Scientist: What surface does this nanobody cover on its target, the UPF0201 protein DRO33_05315 from an unclassified Candidatus Bathyarchaeota archaeon?

The target sequence is MGRARKGGALREVEDLVATPVNPTEDPDKVRRAVENVLFGAEYELRSAGVGQVLVARARGLDALSKLRALIRMERISDAFRAALMSGVEGDRIVFYLNKQAAYVRHLSLSEPSGESPLGPIRFEVRCDDPKALIDWLAPRTV

The starting nanobody is QVQLQESGGGLVQAGGSLRLSCAASGSKISDKAVGWYRQAPGKQREFVAISSGDASGYAGSVKGRFTISRDNAKNTVYLQMNSLEPEDTAVYYCNVIYRILQYWGQGTQVTVSA

Predicted starting complex, target first:
């Protein structure tokens, strides 16, 4: 009998990521920003008023591997963990990243409205054990 | 905590140039992302430029005219603004990302006259 908490929680990770693509933005650069923080996603560009929304969907822990690497490289695990914990709602974790920072492969948390009308990258991560996912993604550094 | 102080703003005629400076204290910026935003009267704050390592990004409205750079020895970030237009008139804010948080300066006024 394996440990139910480890096996069950981390196998059923689903990621939904969305960010605006405004008329003044280059869609290829917006996609690049998302690709810098999300691995192996399927992308869909949807019309939304005068602009568009880039939607990315991915599954499994591997999809979050780039984000995890950036968290470790920037040595921001404890701070990112706090933000992830505050974003837990039931079986999901919601947080927002600065899109321009992501484009240059740097992590910055953003408010839901973003730093400007260009808007942030919104992550919604669903799994059956958000705290276990957070422990894996942004472990305590003592 | 990071403290930021912008300078170099002023009044300039259309077609002219200005160089903005942002001196950082309290942390080195060499391994941080740095950027510029601006806000014109009655408008929302607008992204201008960002830099991290070798990478940089610009708003479409300023691409080719503005250049972000930094001097890590002086712990200072710059915005070189060329071919200025009246639509560039705004308060310009320096921004640094430190430990996932964004820190902002108080801003410097740039006014471009026709």
């Amino acid at each position: 009998m394996g440990r139910a908490r480890k096996g069950g929680a981390l196998r059923e990770v689903e990621d939904l990521v969305a960010t605006p693509v405004n008329p003044t933005e280059d869609p290829d650069k917006v996609r690049r920003a998302v690709e810098n923080v999300l691995f192996g996603a399927e992308y869909e560009l949807r019309s939304a008023g005068v602009g568009q929304v880039l939607v990315a969907r991915a599954r499994g822990l591997d999809a979050l591997s780039k984000l995890r690497a950036l968290i470790r490289m920037e040595r921001i695990s404890d701070a990112f963990r706090a933000a992830l914990m505050s974003g837990v709602e039931g079986d999901r974790i919601v947080f927002y990243l600065n899109k321009q920072a992501a484009y240059v492969r740097h992590l910055s948390l953003s408010e839901p409205s973003g730093e400007s009308p260009l808007g942030p990258i919104r992550f919604e991560v669903r799994c059956d054990d958000p705290k276990a996912l957070i422990d894996w993604l942004a472990p305590r550094t003592v | 905590q990071v403290q930021l102080q912008e300078s170099g703003g002023g009044l300039v005629q259309a077609g002219g140039s200005l160089r903005l400076s942002c001196a950082a204290s309290g942390s080195k910026i060499s391994d941080k992302a740095v950027g510029w935003y601006r806000q014109a009267p009655g408008k929302q704050r607008e992204f201008v430029a960002i830099s991290s390592g070798d990478a940089s990004g610009y708003a479409g409205s300023v691409k080719g005219r503005f250049t972000i750079s930094r001097d890590n020895a002086k712990n200072t970030v710059y915005l070189q603004m060329n071919s200025l237009e009246p639509e560039d008139t705004a308060v310009y804010y320096c921004n640094v990302i430190y430990r996932i948080l964004q820190y902002w300066g108080q801003g410097t006024q740039v006014t471009v006259s026709a």

Colleague: It covers a helical patch around I76, A79 and F80, another around Q100 to V104, and the loops from R105 to L118. Numbering is sequential along each chain, with no antibody scheme. All structures and binding changes here are a model's predictions, not measurements.

Scientist: Take binder changes D31T and S52H. D31 in CDR1 grazes target H106, and S52 in CDR2 rests on target V104. How does this variant compare with its parent, the best design so far?

Colleague: It is predicted to bind much more weakly. No reliable pose emerges. Histidine may crowd V104, though either change could be responsible.

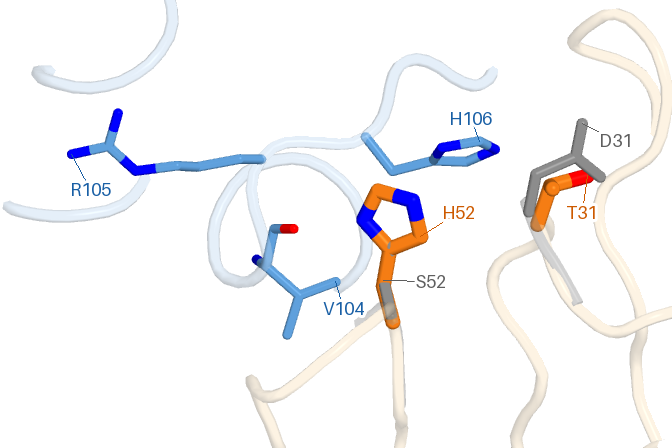
S52H and D31T near target V104, R105 and H106, with old side chains gray, new ones orange and target residues blue. The close-ups each come from a single predicted structure, whose polar contacts are dashed; the discussion ignores those that don't recur across predictions.

Scientist: Binder I50 in CDR2 packs against target Q100, A101 and V104. Is I50F with S52R a gain or a loss?

Colleague: Seemingly a large loss, with no dependable pose. Both side chains grow, perhaps beyond the room beside that helix.

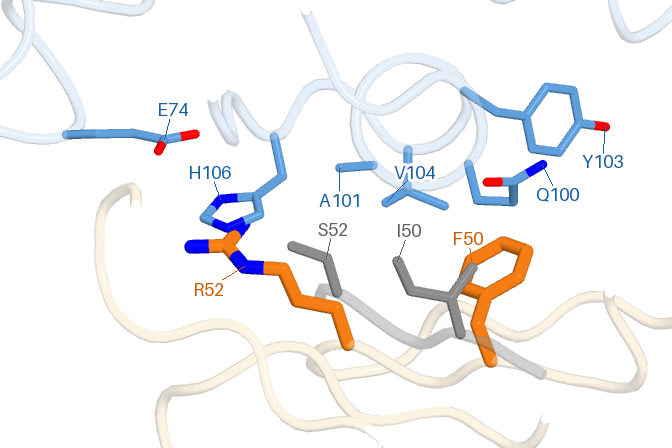
I50F and S52R with target Q100, A101, V104 and H106.

Scientist: Binder A33 in CDR1 touches target H106. Binder I100 in CDR3 packs against target I76, A79, F80 and L109, its backbone hydrogen-bonding to S108 and L109. Would A33R with I100F help?

Colleague: Probably not; it looks far worse, and the model cannot settle on a pose. Either bulky replacement could disrupt a close fit.

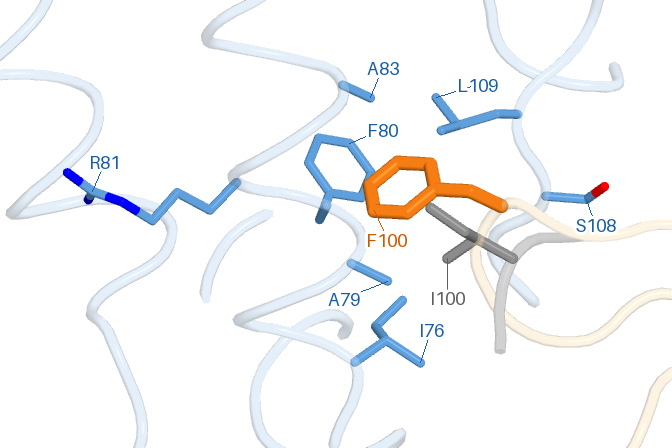
I100F, laid onto the parent's pose, with target I76, A79, F80 and L109.

Scientist: What does changing those same D31 and I100, as D31W with I100V, do to affinity?

Colleague: It lowers predicted affinity and leaves the pose uncertain. Valine may underfill the hydrophobic patch, or tryptophan may intrude near H106.

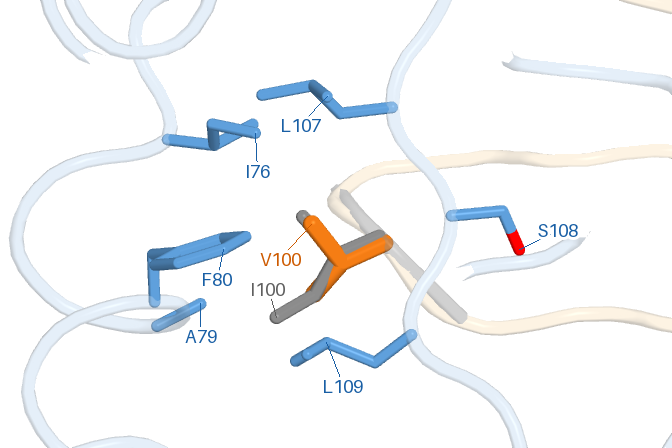
I100V with target I76, A79, F80 and L109.

Scientist: Binder L101, next to I100, has no lasting target contact. Does I100L with L101R make the binder less effective?

Colleague: No, more effective in the prediction, and this becomes the parent. L100 keeps the earlier contacts and adds packing against target L107 and S108. Binder R101 makes no consistent contact, so leucine, branching farther from the backbone, is the likelier contributor, though that isn't isolated.

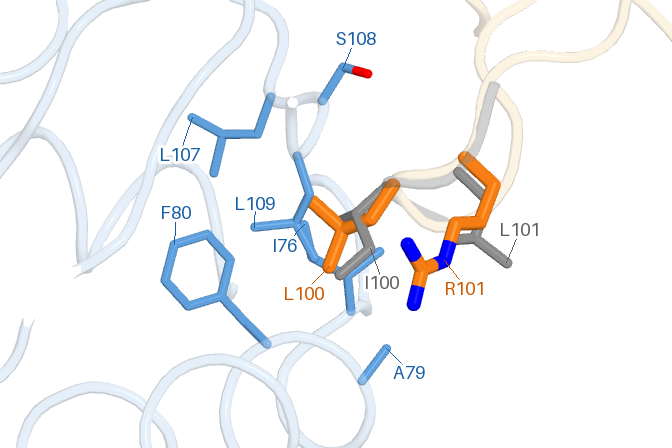
I100L and L101R with target I76, F80, L107 and L109.

Scientist: Binder S56 in CDR2 skims target Y103 and V104, alongside I50 on that helix. How would I50L with S56L fare?

Colleague: Likely worse than the parent. Both leucines keep the same partners, and binder S52 gains a hydrogen bond to target H106, so the contacts don't explain the decline.

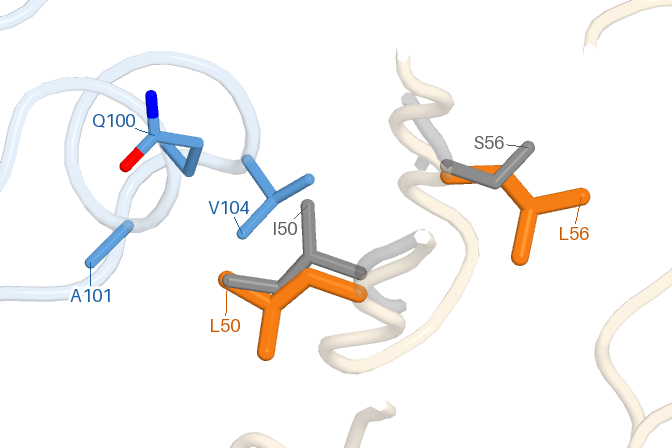
I50L and S56L with target Q100, A101 and V104.

Scientist: Binder R99 in CDR3 just reaches target I76. How does R99I with S56D compare?

Colleague: Its predicted binding is much weaker. D56 stays peripheral, while I99 takes up much of L100's patch and bonds to the backbone of target L109. Binder S52 and Y98 gain hydrogen bonds, but I97 loses target H106 and S108, and Q44 loses target P117. CDR3 may have slipped by one residue.

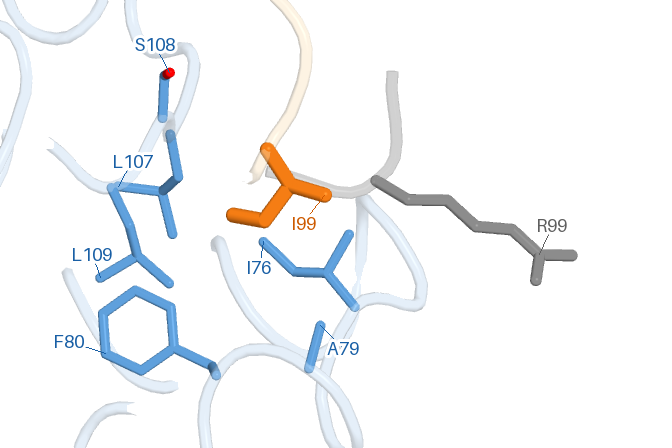
R99I with target I76, A79, F80 and L109.

Scientist: Binder G57 in CDR2 brushes target Y103 and V104, and L100 sits in the hydrophobic patch. Is G57F with L100I a gain or a loss?

Colleague: Seemingly a loss. F57 reaches target K29 and Y103, but I100 keeps only I76, A79 and L109, and binder Q44 leaves target P117. Poorer packing at 100 may outweigh anything the ring adds.

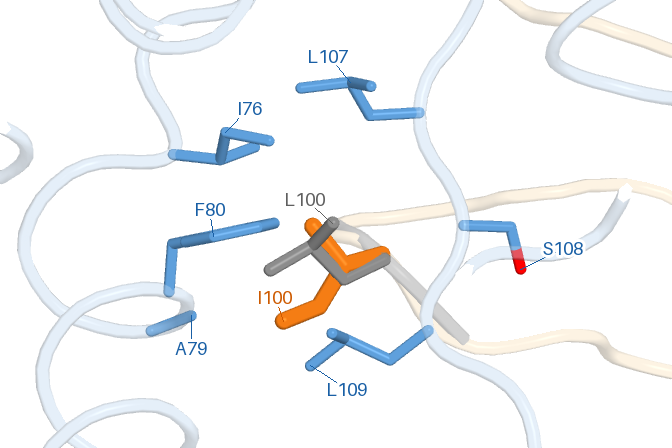
L100I with target I76, A79, F80 and L109.

Scientist: With A33 against target H106 and L100 in its patch, would A33H with L100M be better?

Colleague: Probably not; it looks much worse, without a trustworthy pose. Histidine could crowd H106, or flexible methionine could anchor less well.

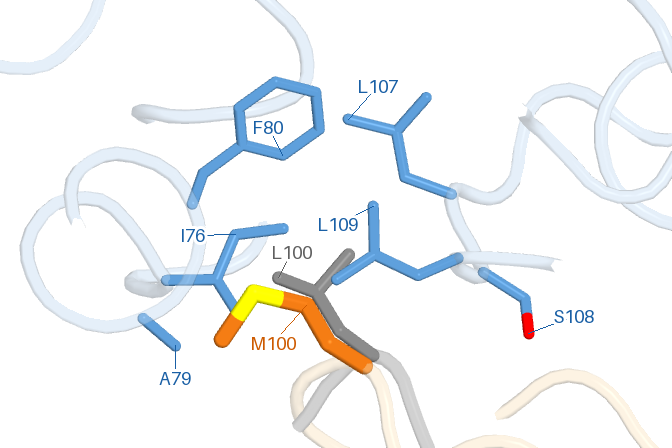
L100M, laid onto the parent's pose, with target I76, F80 and L109.

Scientist: Binder A55 in CDR2 packs against target V104. What does A55G, with L100Y at the patch, do to affinity?

Colleague: Predicted affinity falls sharply, and no convincing pose remains. Glycine removes a packing methyl, while tyrosine brings a large ring and a hydroxyl to a greasy site. Either might hurt.

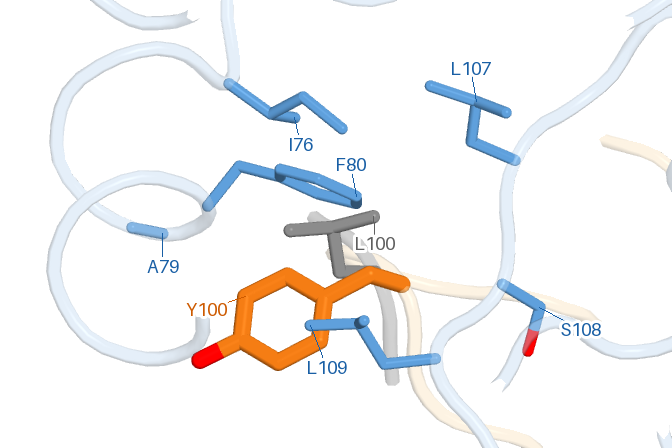
L100Y with target I76, A79, F80 and L109.

Scientist: S52 still rests on target V104, and G57 brushes Y103 and V104. Does S52G with G57L make the binder less effective?

Colleague: No, it is predicted to be far more effective, and becomes the parent. L57 packs against target K29, Q100 and Y103, while G52 only grazes V104 and H106. Binder I97 loses target H106, and Q102 loses its hydrogen bond to target E115. Leucine plausibly covers open surface while glycine lets CDR2 settle.

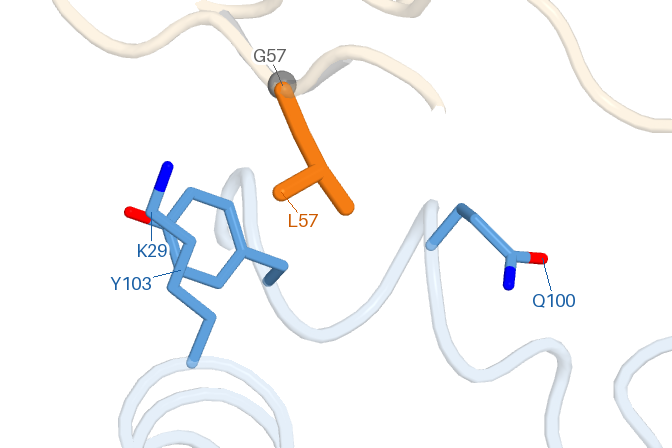
G57L with target K29, Q100 and Y103.

Scientist: Binder Q102 in CDR3 now lightly touches target N98 and S108, and A55 sits on V104. How would A55L with Q102M fare?

Colleague: Likely better, so both carry forward. L55 spans target V104 and R105, and M102 packs against N98. Binder framework residue Y37 also hydrogen-bonds to target N98 and packs against E115. The longer nonpolar side chains may bury more surface, though their shares are unknown.

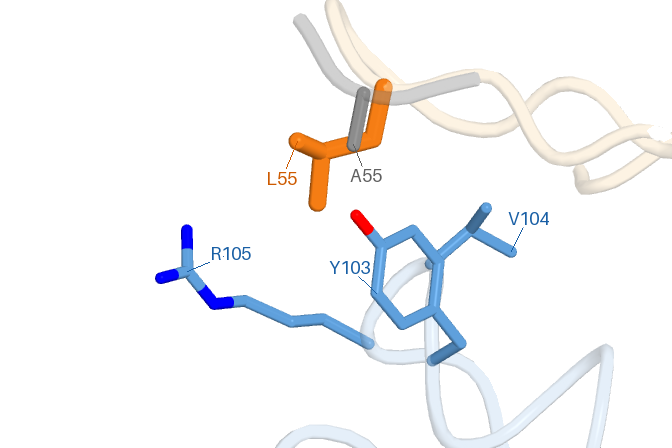
A55L with target Y103, V104 and R105.

Scientist: Binder L57 covers target K29, Q100 and Y103, while R99 skims R75 and I76. How does L57S with R99P compare?

Colleague: It is expected to bind far more weakly. S57 keeps only Y103, and P99 meets target I76 and the L109 backbone. Binder Y98 and M102 gain contacts, but Y37 and Q44 lose theirs. Lost packing and another CDR3 shift could both contribute.

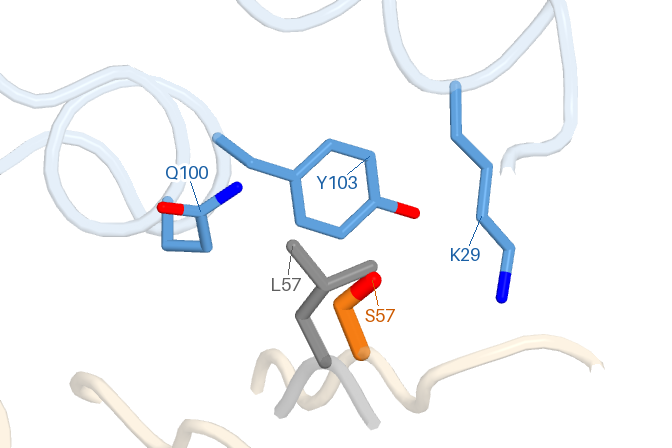
L57S with target K29, Q100 and Y103.

Scientist: Binder G52 lies lightly against target V104 and H106. Is G52L, with R99F beside I76, a gain or a loss?

Colleague: Seemingly a heavy loss, with no reliable pose. That fits limited room at 52, although replacing R99 could also be responsible.

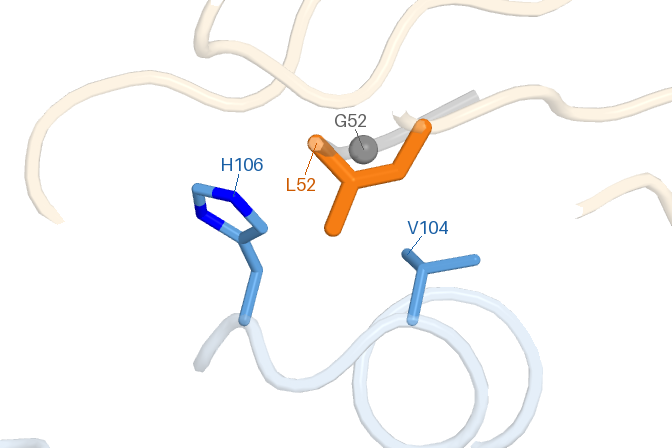
G52L with target V104 and H106.

Scientist: D31 and S56 still only graze target H106 and the Y103–V104 pair, respectively. Would D31G with S56A help?

Colleague: Probably not; it looks about unchanged, and the parent stays. G31 makes a backbone hydrogen bond to H106, and A56 remains marginal. Neither original side chain seems to contribute much.

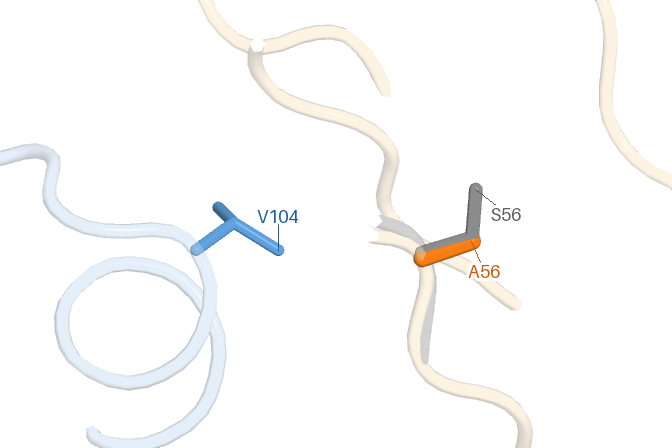
S56A with target V104.

Scientist: I50 holds its helix and L100 its patch. What does I50K with L100F do to affinity?

Colleague: It greatly lowers predicted affinity, and the binder adopts a different pose. K50 meets target L70, M73 and R105 and forms a salt bridge with E74, while F100 keeps only I76 and A79. The original site may poorly accommodate the charge, the ring or both.

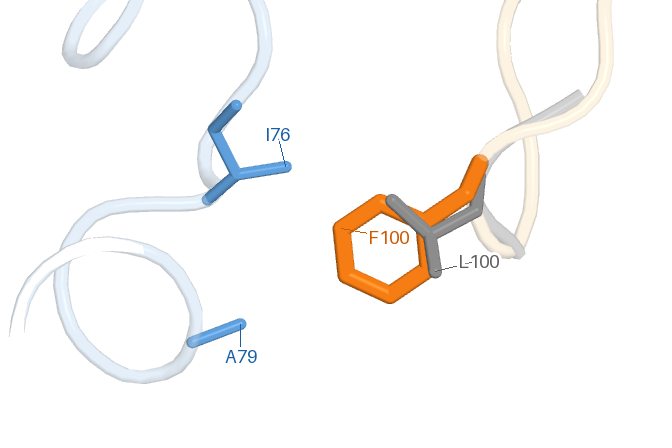
L100F, with the parent laid onto the new pose, beside target I76 and A79.

Scientist: At those same packing positions, does I50S with L100I make the binder less effective?

Colleague: Yes, far less effective in the model, with no settled pose. Serine presumably gives up helix packing, and isoleucine has accompanied weaker results than leucine before.

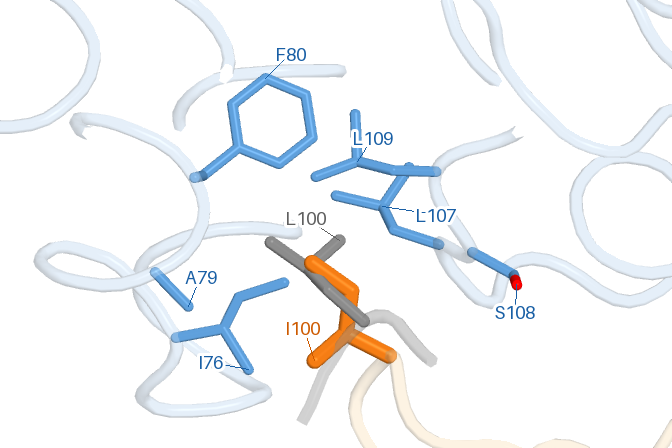
L100I with target I76, F80, L107 and L109.

Scientist: Binder R101 just touches target S108, as D31 does H106. How would D31G with R101K fare?

Colleague: Likely on par, so the parent stays. Both contacts remain faint, and binder R45 gains a hydrogen bond to the backbone of target E115. Lysine keeps the charge, perhaps making this an easy swap.

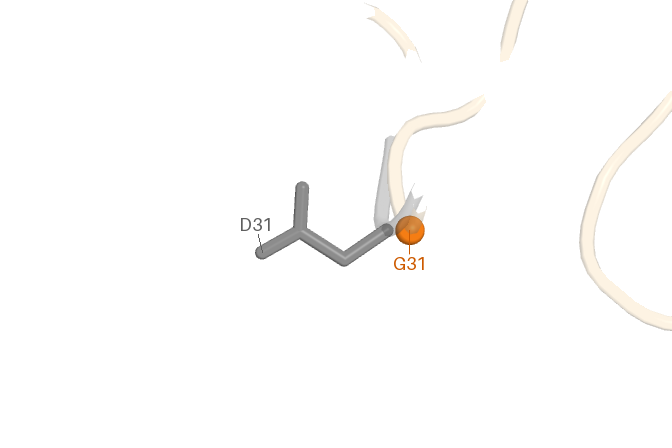
D31G, with no target residue close enough to be drawn.

Scientist: Which design is best overall?

Colleague: The one carrying S52G, A55L, G57L, I100L, L101R and Q102M. It is predicted to bind far better than the start, with a confidently modelled interface.

Its sequence is QVQLQESGGGLVQAGGSLRLSCAASGSKISDKAVGWYRQAPGKQREFVAISGGDLSLYAGSVKGRFTISRDNAKNTVYLQMNSLEPEDTAVYYCNVIYRLRMYWGQGTQVTVSA

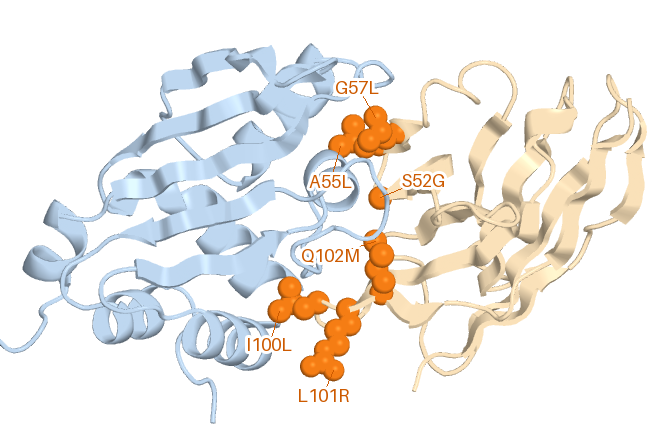
The final complex, with the target pale blue, the binder pale orange and changed side chains as orange spheres.

Scientist: What does this target want from a binder?

Colleague: The predictions favor aliphatic packing in two places. In CDR3, binder L100 fills the patch around target I76, F80 and L109 and bonds to the L109 backbone. In CDR2, I50, L55 and L57 cover target Q100 to R105, with glycine at 52. Binder A33, Y37, F47, I97 and M102 support these, while 31, 56 and 101 tolerate at least modest swaps.

Since changes come in pairs, individual blame is tentative. Still, the predictions argue against bulk at binder 33 and 52, aromatic rings at 100, replacing I50, and nonpolar residues at 99 that may shift CDR3.